A minibinder for a TetR/AcrR family regulator

The surface covered by the binder is a mostly helical stretch of a TetR/AcrR family transcriptional regulator from Streptosporangiaceae. It offers aromatic rings, a run of nonpolar side chains and several charged groups. The 89-residue binder meets it mainly with its second and third helices. All structures and binding outcomes here come from computation, and none from measurement.

Target sequence: MEQLVEVAVRLVLEDMLPDELPMLAAEALARGVDSPALRELAGLFSHEVRESRDLFHQAMEELGSPVPDVEEARPRMMAVVARRALRGEMSLPSAAHGVYWQSCYISTSRPSRTEIMMAFLSLQTAWEDHPEKRAQIEEHIRAAMRRLLEELEGPARTP

Starting binder sequence: MSKEEDVERFVSILDAILSANPGKKGARNYVRLFYFFVLKNPETSEKEILKAKYYGVEFLLENYGDSLDPESLRTLKSLFEEIDKELHQ

Predicted starting complex, target first:
């Protein structure tokens, strides 16, 4: 289920193509995630991209996790990137750049937008120029990613 | 002065400093990425731009200040004081 939520975010932000959706649906079914639209999606050919997109949206509704709009997807993408970095699934400087990139597009009404941008841009910049300090800078990136997740997914909803 | 002219002036000052102090590839990328951040979202407010300038110059002083020539360091410190006054008035 977590993987399908991540797919929804990537699809909305055009970070993936819908030709991957039938295989991802089949993989989700194999893990026990099931809905009528998800079963139909798994049966499509990869070139059936419009139908795949429509069925994916319907499957996510049936699973109780509607596909977010763009504005909702951007902070979720920051959280996706932060988690991948902390799991060792992305290089830390690439993950810092990814968070910076989303901060360029996030709503200007969100608190801490500029602080998020500057934190990750600064860490990426320092990592590039100070190879002798990379281990220390990478620990700072991890700490910043943990703080980012707290801000985005805090216990209630937080500010 | 327009928002774009203000940002162009700021970037021009930093570009001059970095041209006088070669070998700081990441700092030069900061300048380019700061420029993108400001221009990519036209709703970015003058206050957000001022905060981004403030944090950016603070970062440059803390991480590169000891490796700048004395004139560049004076220019950067003077710029920081100007931004700090503007941000906190």
């Amino acid at each position: 289920m977590e993987q399908l939520v991540e797919v929804a975010v990537r699809l909305v932000l055009e970070d993936m193509l819908p030709d991957e959706l039938p295989m991802l649906a089949a993989e989700a079914l194999a893990r026990g995630v099931d809905s009528p639209a998800l079963r139909e999606l798994a049966g499509l050919f990869s070139h059936e991209v419009r139908e795949s997109r429509d069925l994916f949206h319907q499957a996510m509704e049936e699973l109780g996790s509607p596909v977010p709009d763009v504005e909702e997807a951007r902070p979720r993408m920051m959280a996706v990137v932060a988690r991948r970095a902390l799991r060792g699934e992305m290089s830390l400087p690439s993950a810092a750049h990814g968070v910076y990139w989303q901060s360029c597009y996030i709503s200007t009404s969100r608190p801490s937008r500029t602080e998020i941008m500057m934190a990750f841009l600064s860490l990426q910049t320092a990592w590039e120029d100070h190879p002798e300090k990379r281990a220390q800078i990478e620990e700072h990136i991890r700490a910043a990613m943990r703080r980012l997740l707290e801000e985005l997914e805090g216990p209630a909803r937080t500010p | 002065m327009s928002k774009e002219e203000d940002v162009e002036r700021f970037v021009s000052i930093l570009d001059a400093i970095l041209s006088a102090n070669p070998g700081k590839k990441g700092a030069r990328n900061y300048v380019r990425l700061f420029y993108f951040f400001v221009l990519k979202n036209p709703e970015t407010s003058e206050k957000e731009i001022l905060k981004a300038k403030y944090y950016g110059v603070e970062f440059l002083l803390e991480n590169y200040g000891d490796s700048l020539d004395p004139e560049s360091l004076r220019t950067l410190k003077s710029l920081f004081e100007e931004i700090d006054k503007e941000l906190h008035q």

Each step makes one or more swaps in the parent, the best design so far, and is judged against it. Swaps are always in the binder.

1. Q: What does A to S at position 52 do? This helix 3 alanine only grazes the target's T114, M117 and M118.

A: The swap is computed to be unfavorable and is dropped. The variant has no reliable pose, so its contacts are unknown. A hydroxyl may be poorly suited to a spot beside methionines.

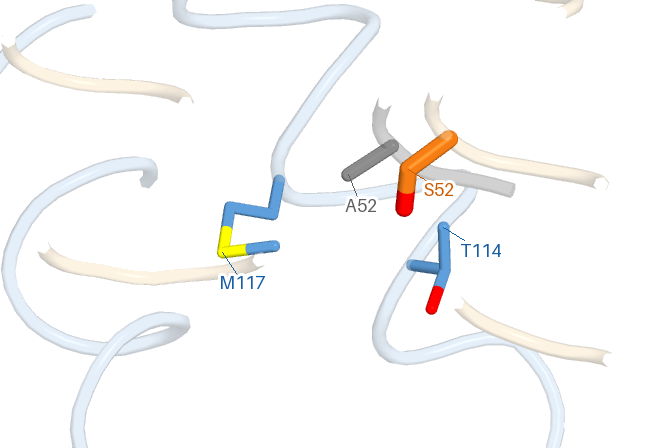
A to S at position 52 near target T114 and M117, with the old side chain gray, the new one orange and target residues blue. These views use one predicted model apiece and draw its polar contacts as dashes; the text follows the consensus of the predictions, so the two can differ.

2. Q: How do Y to M at position 30 and N to Q at position 41 fare? In helix 2, Y30 rests on target M118 and L121, while loop residue N41 brushes target C104, Y105, I106, T108 and R113.

A: The pair is computed to be unfavorable, and the parent stays. No dependable pose emerges. Losing a flat ring against nonpolar side chains could matter, but the two swaps cannot be separated.

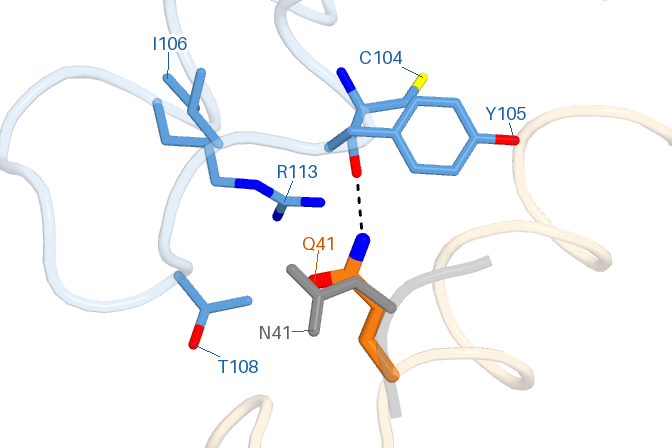
N to Q at position 41, with target C104, Y105, I106, T108 and R113.

3. Q: What follows from Y to H at position 55 and F to N at position 59, both in helix 3? Y55 lies against target E115 and M118 and hydrogen-bonds to E115. F59 covers target S122, T125 and A126.

A: The step is computed to be neutral and is not kept. H55 retains only M118, and N59 only S122. The thinner contacts do not explain the unchanged result.

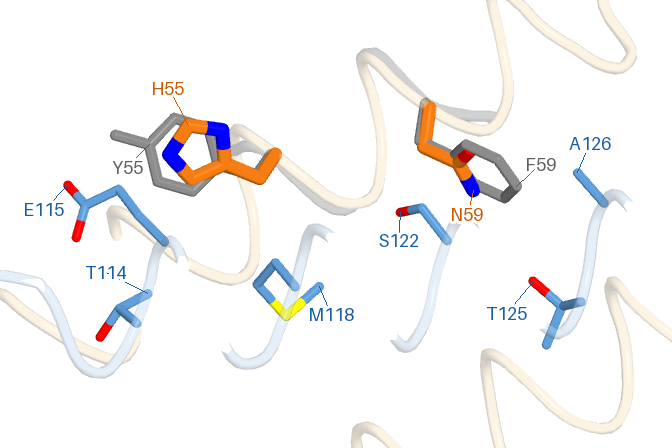
Y to H at position 55 and F to N at position 59, with target T114, E115, M118, S122, T125 and A126.

4. Q: What about A to E at position 27? The backbone of this helix 2 alanine hydrogen-bonds to target D129.

A: This is computed to be strongly unfavorable and is discarded. The model cannot place the variant with confidence. A new carboxylate so close to D129 would probably be repelled.

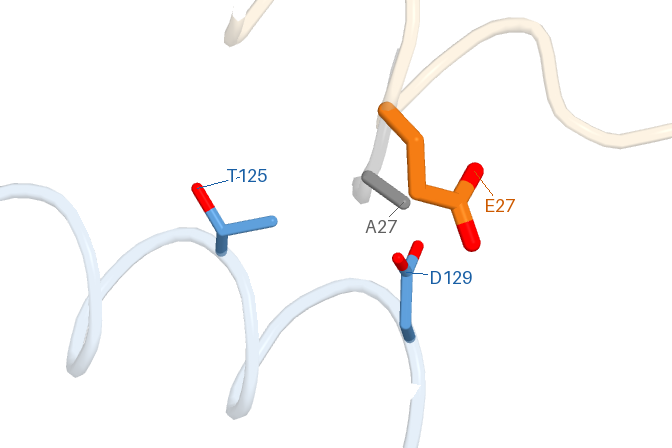
A to E at position 27, with target T125 and D129.

5. Q: What comes of E to S at position 48 with F to I at position 59? E48, in helix 3, forms a salt bridge with target R113, and F59 covers target S122, T125 and A126.

A: Computed to be strongly unfavorable, the pair is set aside. Its pose is uncertain. Serine cannot form the salt bridge, and branched isoleucine may fit poorly, but neither swap can be blamed alone.

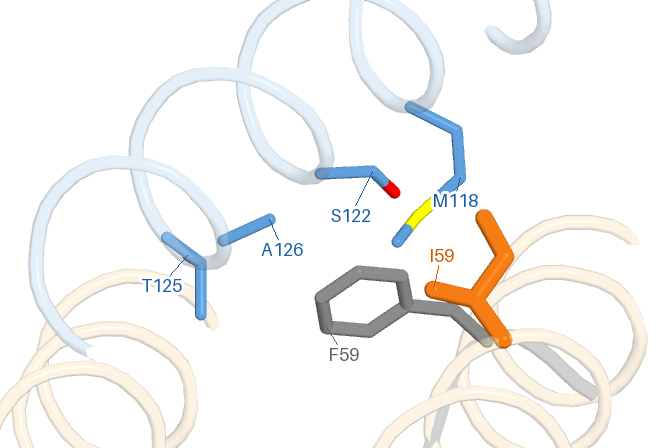
F to I at position 59, overlaid on the parent's pose, with target M118, S122, T125 and A126.

6. Q: What does E to L at position 43 do? This loop glutamate only skims target T108.

A: The swap is computed to be neutral, so the parent stands. L43 also just skims T108. Elsewhere, binder F34 gains target M118, V38 gains M117, and F37 trades R113 and M117 for Y100. Position 43 seems too peripheral to matter much.

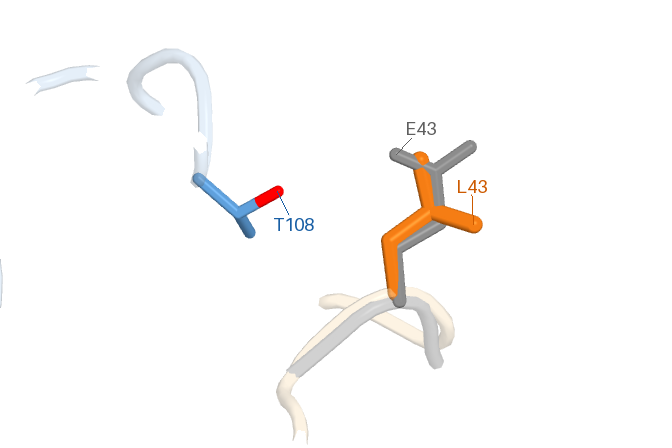
E to L at position 43, with target T108.

7. Q: How does Y to F at position 30 fare? The tyrosine rests on target M118 and L121.

A: The swap is computed to be favorable, and this variant becomes the parent. F30 keeps both contacts and adds T125. Removing the hydroxyl likely lets the ring settle into a largely nonpolar patch without burying a polar group.

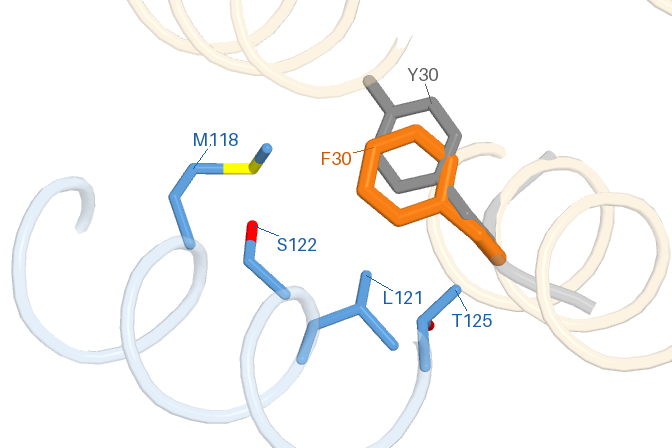
Y to F at position 30, with target M118, L121, S122 and T125.

8. Q: What follows from A to F at position 27 and N to I at position 41? The A27 backbone bonds to target D129, and in this parent N41 hydrogen-bonds to the backbone of target I106.

A: Together they are computed to be neutral, and neither is kept. F27 preserves the backbone bond, I41 trades its hydrogen bond for packing on C104 and Y105, and binder K25 gains packing against target E128. Since a ring appears to fit at 27, glutamate's trouble in step 4 was probably charge rather than size.

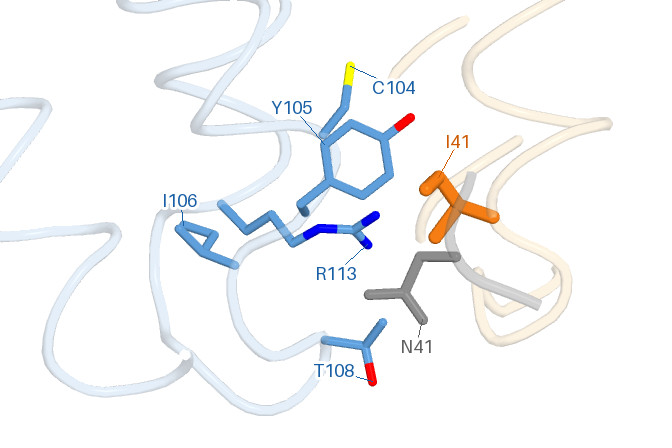
N to I at position 41, with target C104, Y105, I106, T108 and R113.

9. Q: What about F to H at position 36? This helix 2 ring leans on target W101.

A: The change is computed to be unfavorable and is dropped. H36 still meets W101 and adds a hydrogen bond to Y105, while binder T44 loses its bond to target R113. A more polar ring may be a poorer partner for tryptophan.

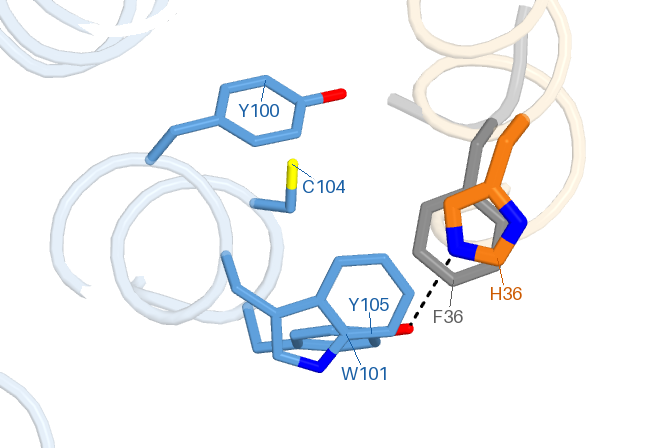
F to H at position 36, with target Y100, W101, C104 and Y105.

10. Q: What comes of T to E at position 44 with F to Q at position 59? Loop residue T44 hydrogen-bonds to target R113, and F59 covers target S122, T125 and A126.

A: The step is computed to be strongly unfavorable, and the parent stays. E44 forms a salt bridge with R113, and Q59 bonds to S122 but leaves T125 and A126. Binder K24 and K25 gain contacts with target D129 and E128, respectively. Meanwhile binder L33 loses its backbone bond to Y100, F37 leaves R113, and K40 leaves Y105. Step 3 lost the same ring at little cost, so disruption along helix 2 may matter more.

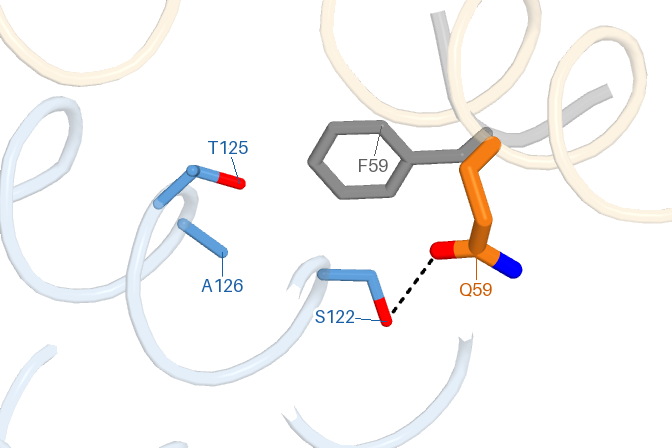
F to Q at position 59, with target S122, T125 and A126.

11. Q: What does G to S at position 26 do? This helix 2 glycine bonds to target D129 through its backbone.

A: Serine is computed to be unfavorable and is not kept. It hydrogen-bonds to D129 and presses against it, so the contacts show no obvious defect. Perhaps a side chain crowds this close approach.

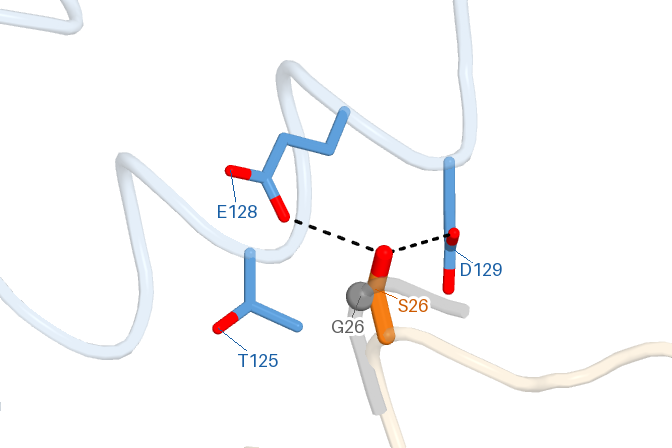
G to S at position 26, with target T125, E128 and D129.

12. Q: How does G fare in the swap F to G at position 37? In this parent, the helix 2 ring lies against target C104, R113 and M117.

A: The swap is computed to be favorable and is carried forward. The G37 backbone hydrogen-bonds to R113, while binder T44 loses its bond to that arginine. Glycine usually destabilizes a helix, but here removing the ring may let R113 reach the main chain.

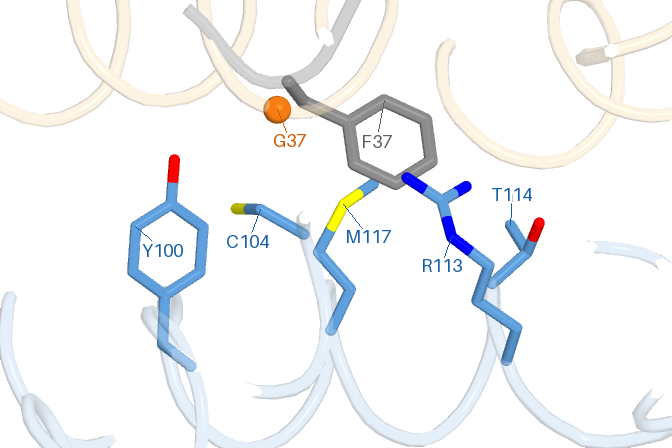
F to G at position 37, with target Y100, C104, R113, T114 and M117.

13. Q: What follows from K to R at position 25 and K to E at position 51? In helix 2, K25 now just grazes target E128 and D129. In helix 3, K51 forms a salt bridge with target E115.

A: The pair is computed to be neutral, leaving the parent in place. Neither new residue holds a steady target contact. Binder V38 gains a backbone bond to R113, G26 and A27 lose theirs to D129, and F30 leaves T125. The contacts do not explain why these losses cost so little.

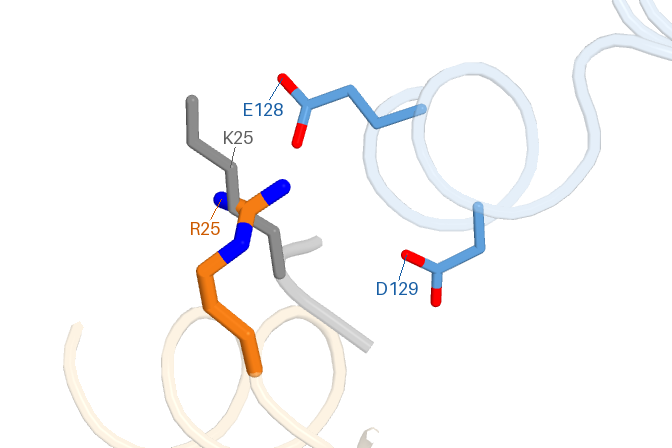
K to R at position 25, with target E128 and D129.

14. Q: What about L to K at position 33 with D to E at position 84? L33, in helix 2, packs against target Y100 and L121, and its backbone bonds to Y100. D84, in helix 4, has no lasting target contact.

A: Computed to be favorable, both swaps enter the parent. K33 keeps the leucine's contacts and adds a hydrogen bond to Q124, while E84 stays off the interface. Lysine can pack with its carbon chain and bond with its tip, a plausible explanation, though neither swap is tested alone.

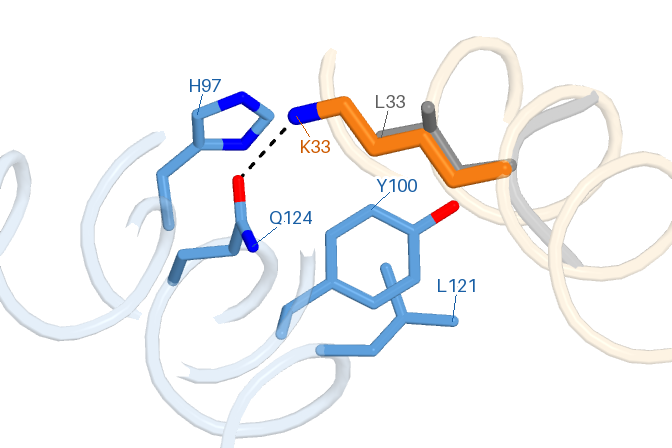
L to K at position 33, with target H97, Y100, L121 and Q124.

15. Q: What does K to R at position 40 do? This helix 2 lysine lies along target C104 and Y105.

A: Arginine is computed to be unfavorable and is dropped. R40 adds W101, binder F34 gains M117 and L121, and V38 gains a backbone bond to R113. However, G26 and A27 lose D129, and F30 leaves T125. The larger group may shift the helix, but step 13 tolerated the same losses, so the cause is unclear.

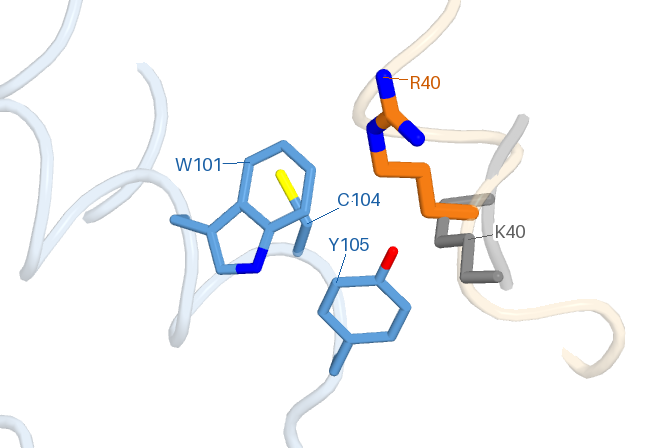
K to R at position 40, with target W101, C104 and Y105.

16. Q: How does F to I at position 30 fare? The ring rests on target M118, L121 and T125.

A: The swap is computed to be strongly unfavorable, and the parent stays. No trustworthy pose is found. Taken with the tyrosine and methionine variants, this suggests that the patch needs a flat ring as well as nonpolar character.

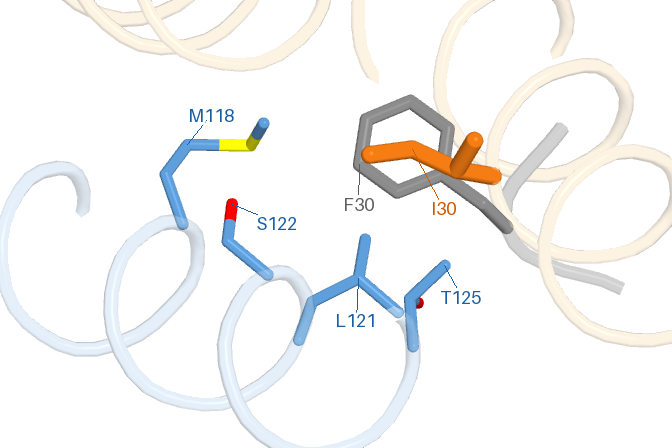
F to I at position 30, with target M118, L121, S122 and T125.

The best design overall comes from step 14. It carries Y to F at position 30, L to K at position 33, F to G at position 37 and D to E at position 84. It is computed to be far more favorable than the start, with a confidently predicted interface.

Final binder sequence: MSKEEDVERFVSILDAILSANPGKKGARNFVRKFYFGVLKNPETSEKEILKAKYYGVEFLLENYGDSLDPESLRTLKSLFEEIEKELHQ

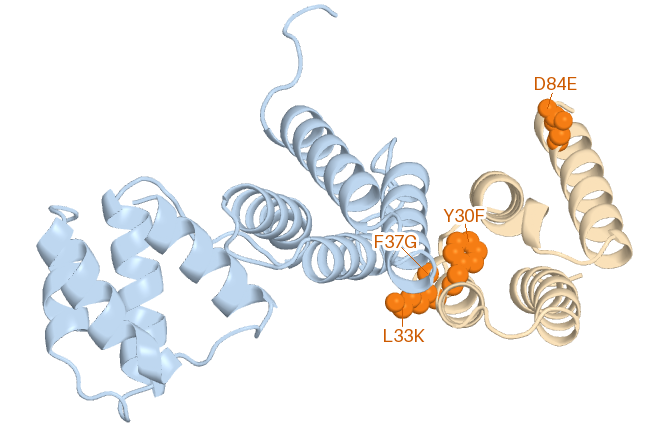
The whole final complex, with the target pale blue, the binder pale orange and side chains that differ from the start as orange spheres.

For this target, the predictions favor an interface built on binder helix 2. They prefer phenylalanine at 30 against target M118, L121 and T125, phenylalanine at 36 against W101, and lysine at 40 along C104 and Y105. Glycine at 37 offers backbone to R113, and glycine at 26 and an uncharged residue at 27 do the same for D129. Lysine at 33 probably helps by spanning Y100, L121 and Q124.

Helix 3 supplies A52 against target M118, K51 and Y55 at E115, F59 over S122, T125 and A126, and Y64 at D129. Positions 51, 55 and 59 tolerate some paired swaps, and 64 is untested.

The predictions argue against an acid at 27, isoleucine at 30, serine at 26 or 52, histidine at 36 and arginine at 40. They also disfavor isoleucine at 59 paired with serine at 48, and glutamine at 59 paired with glutamate at 44. An added hydrogen bond or salt bridge does not by itself improve predicted binding.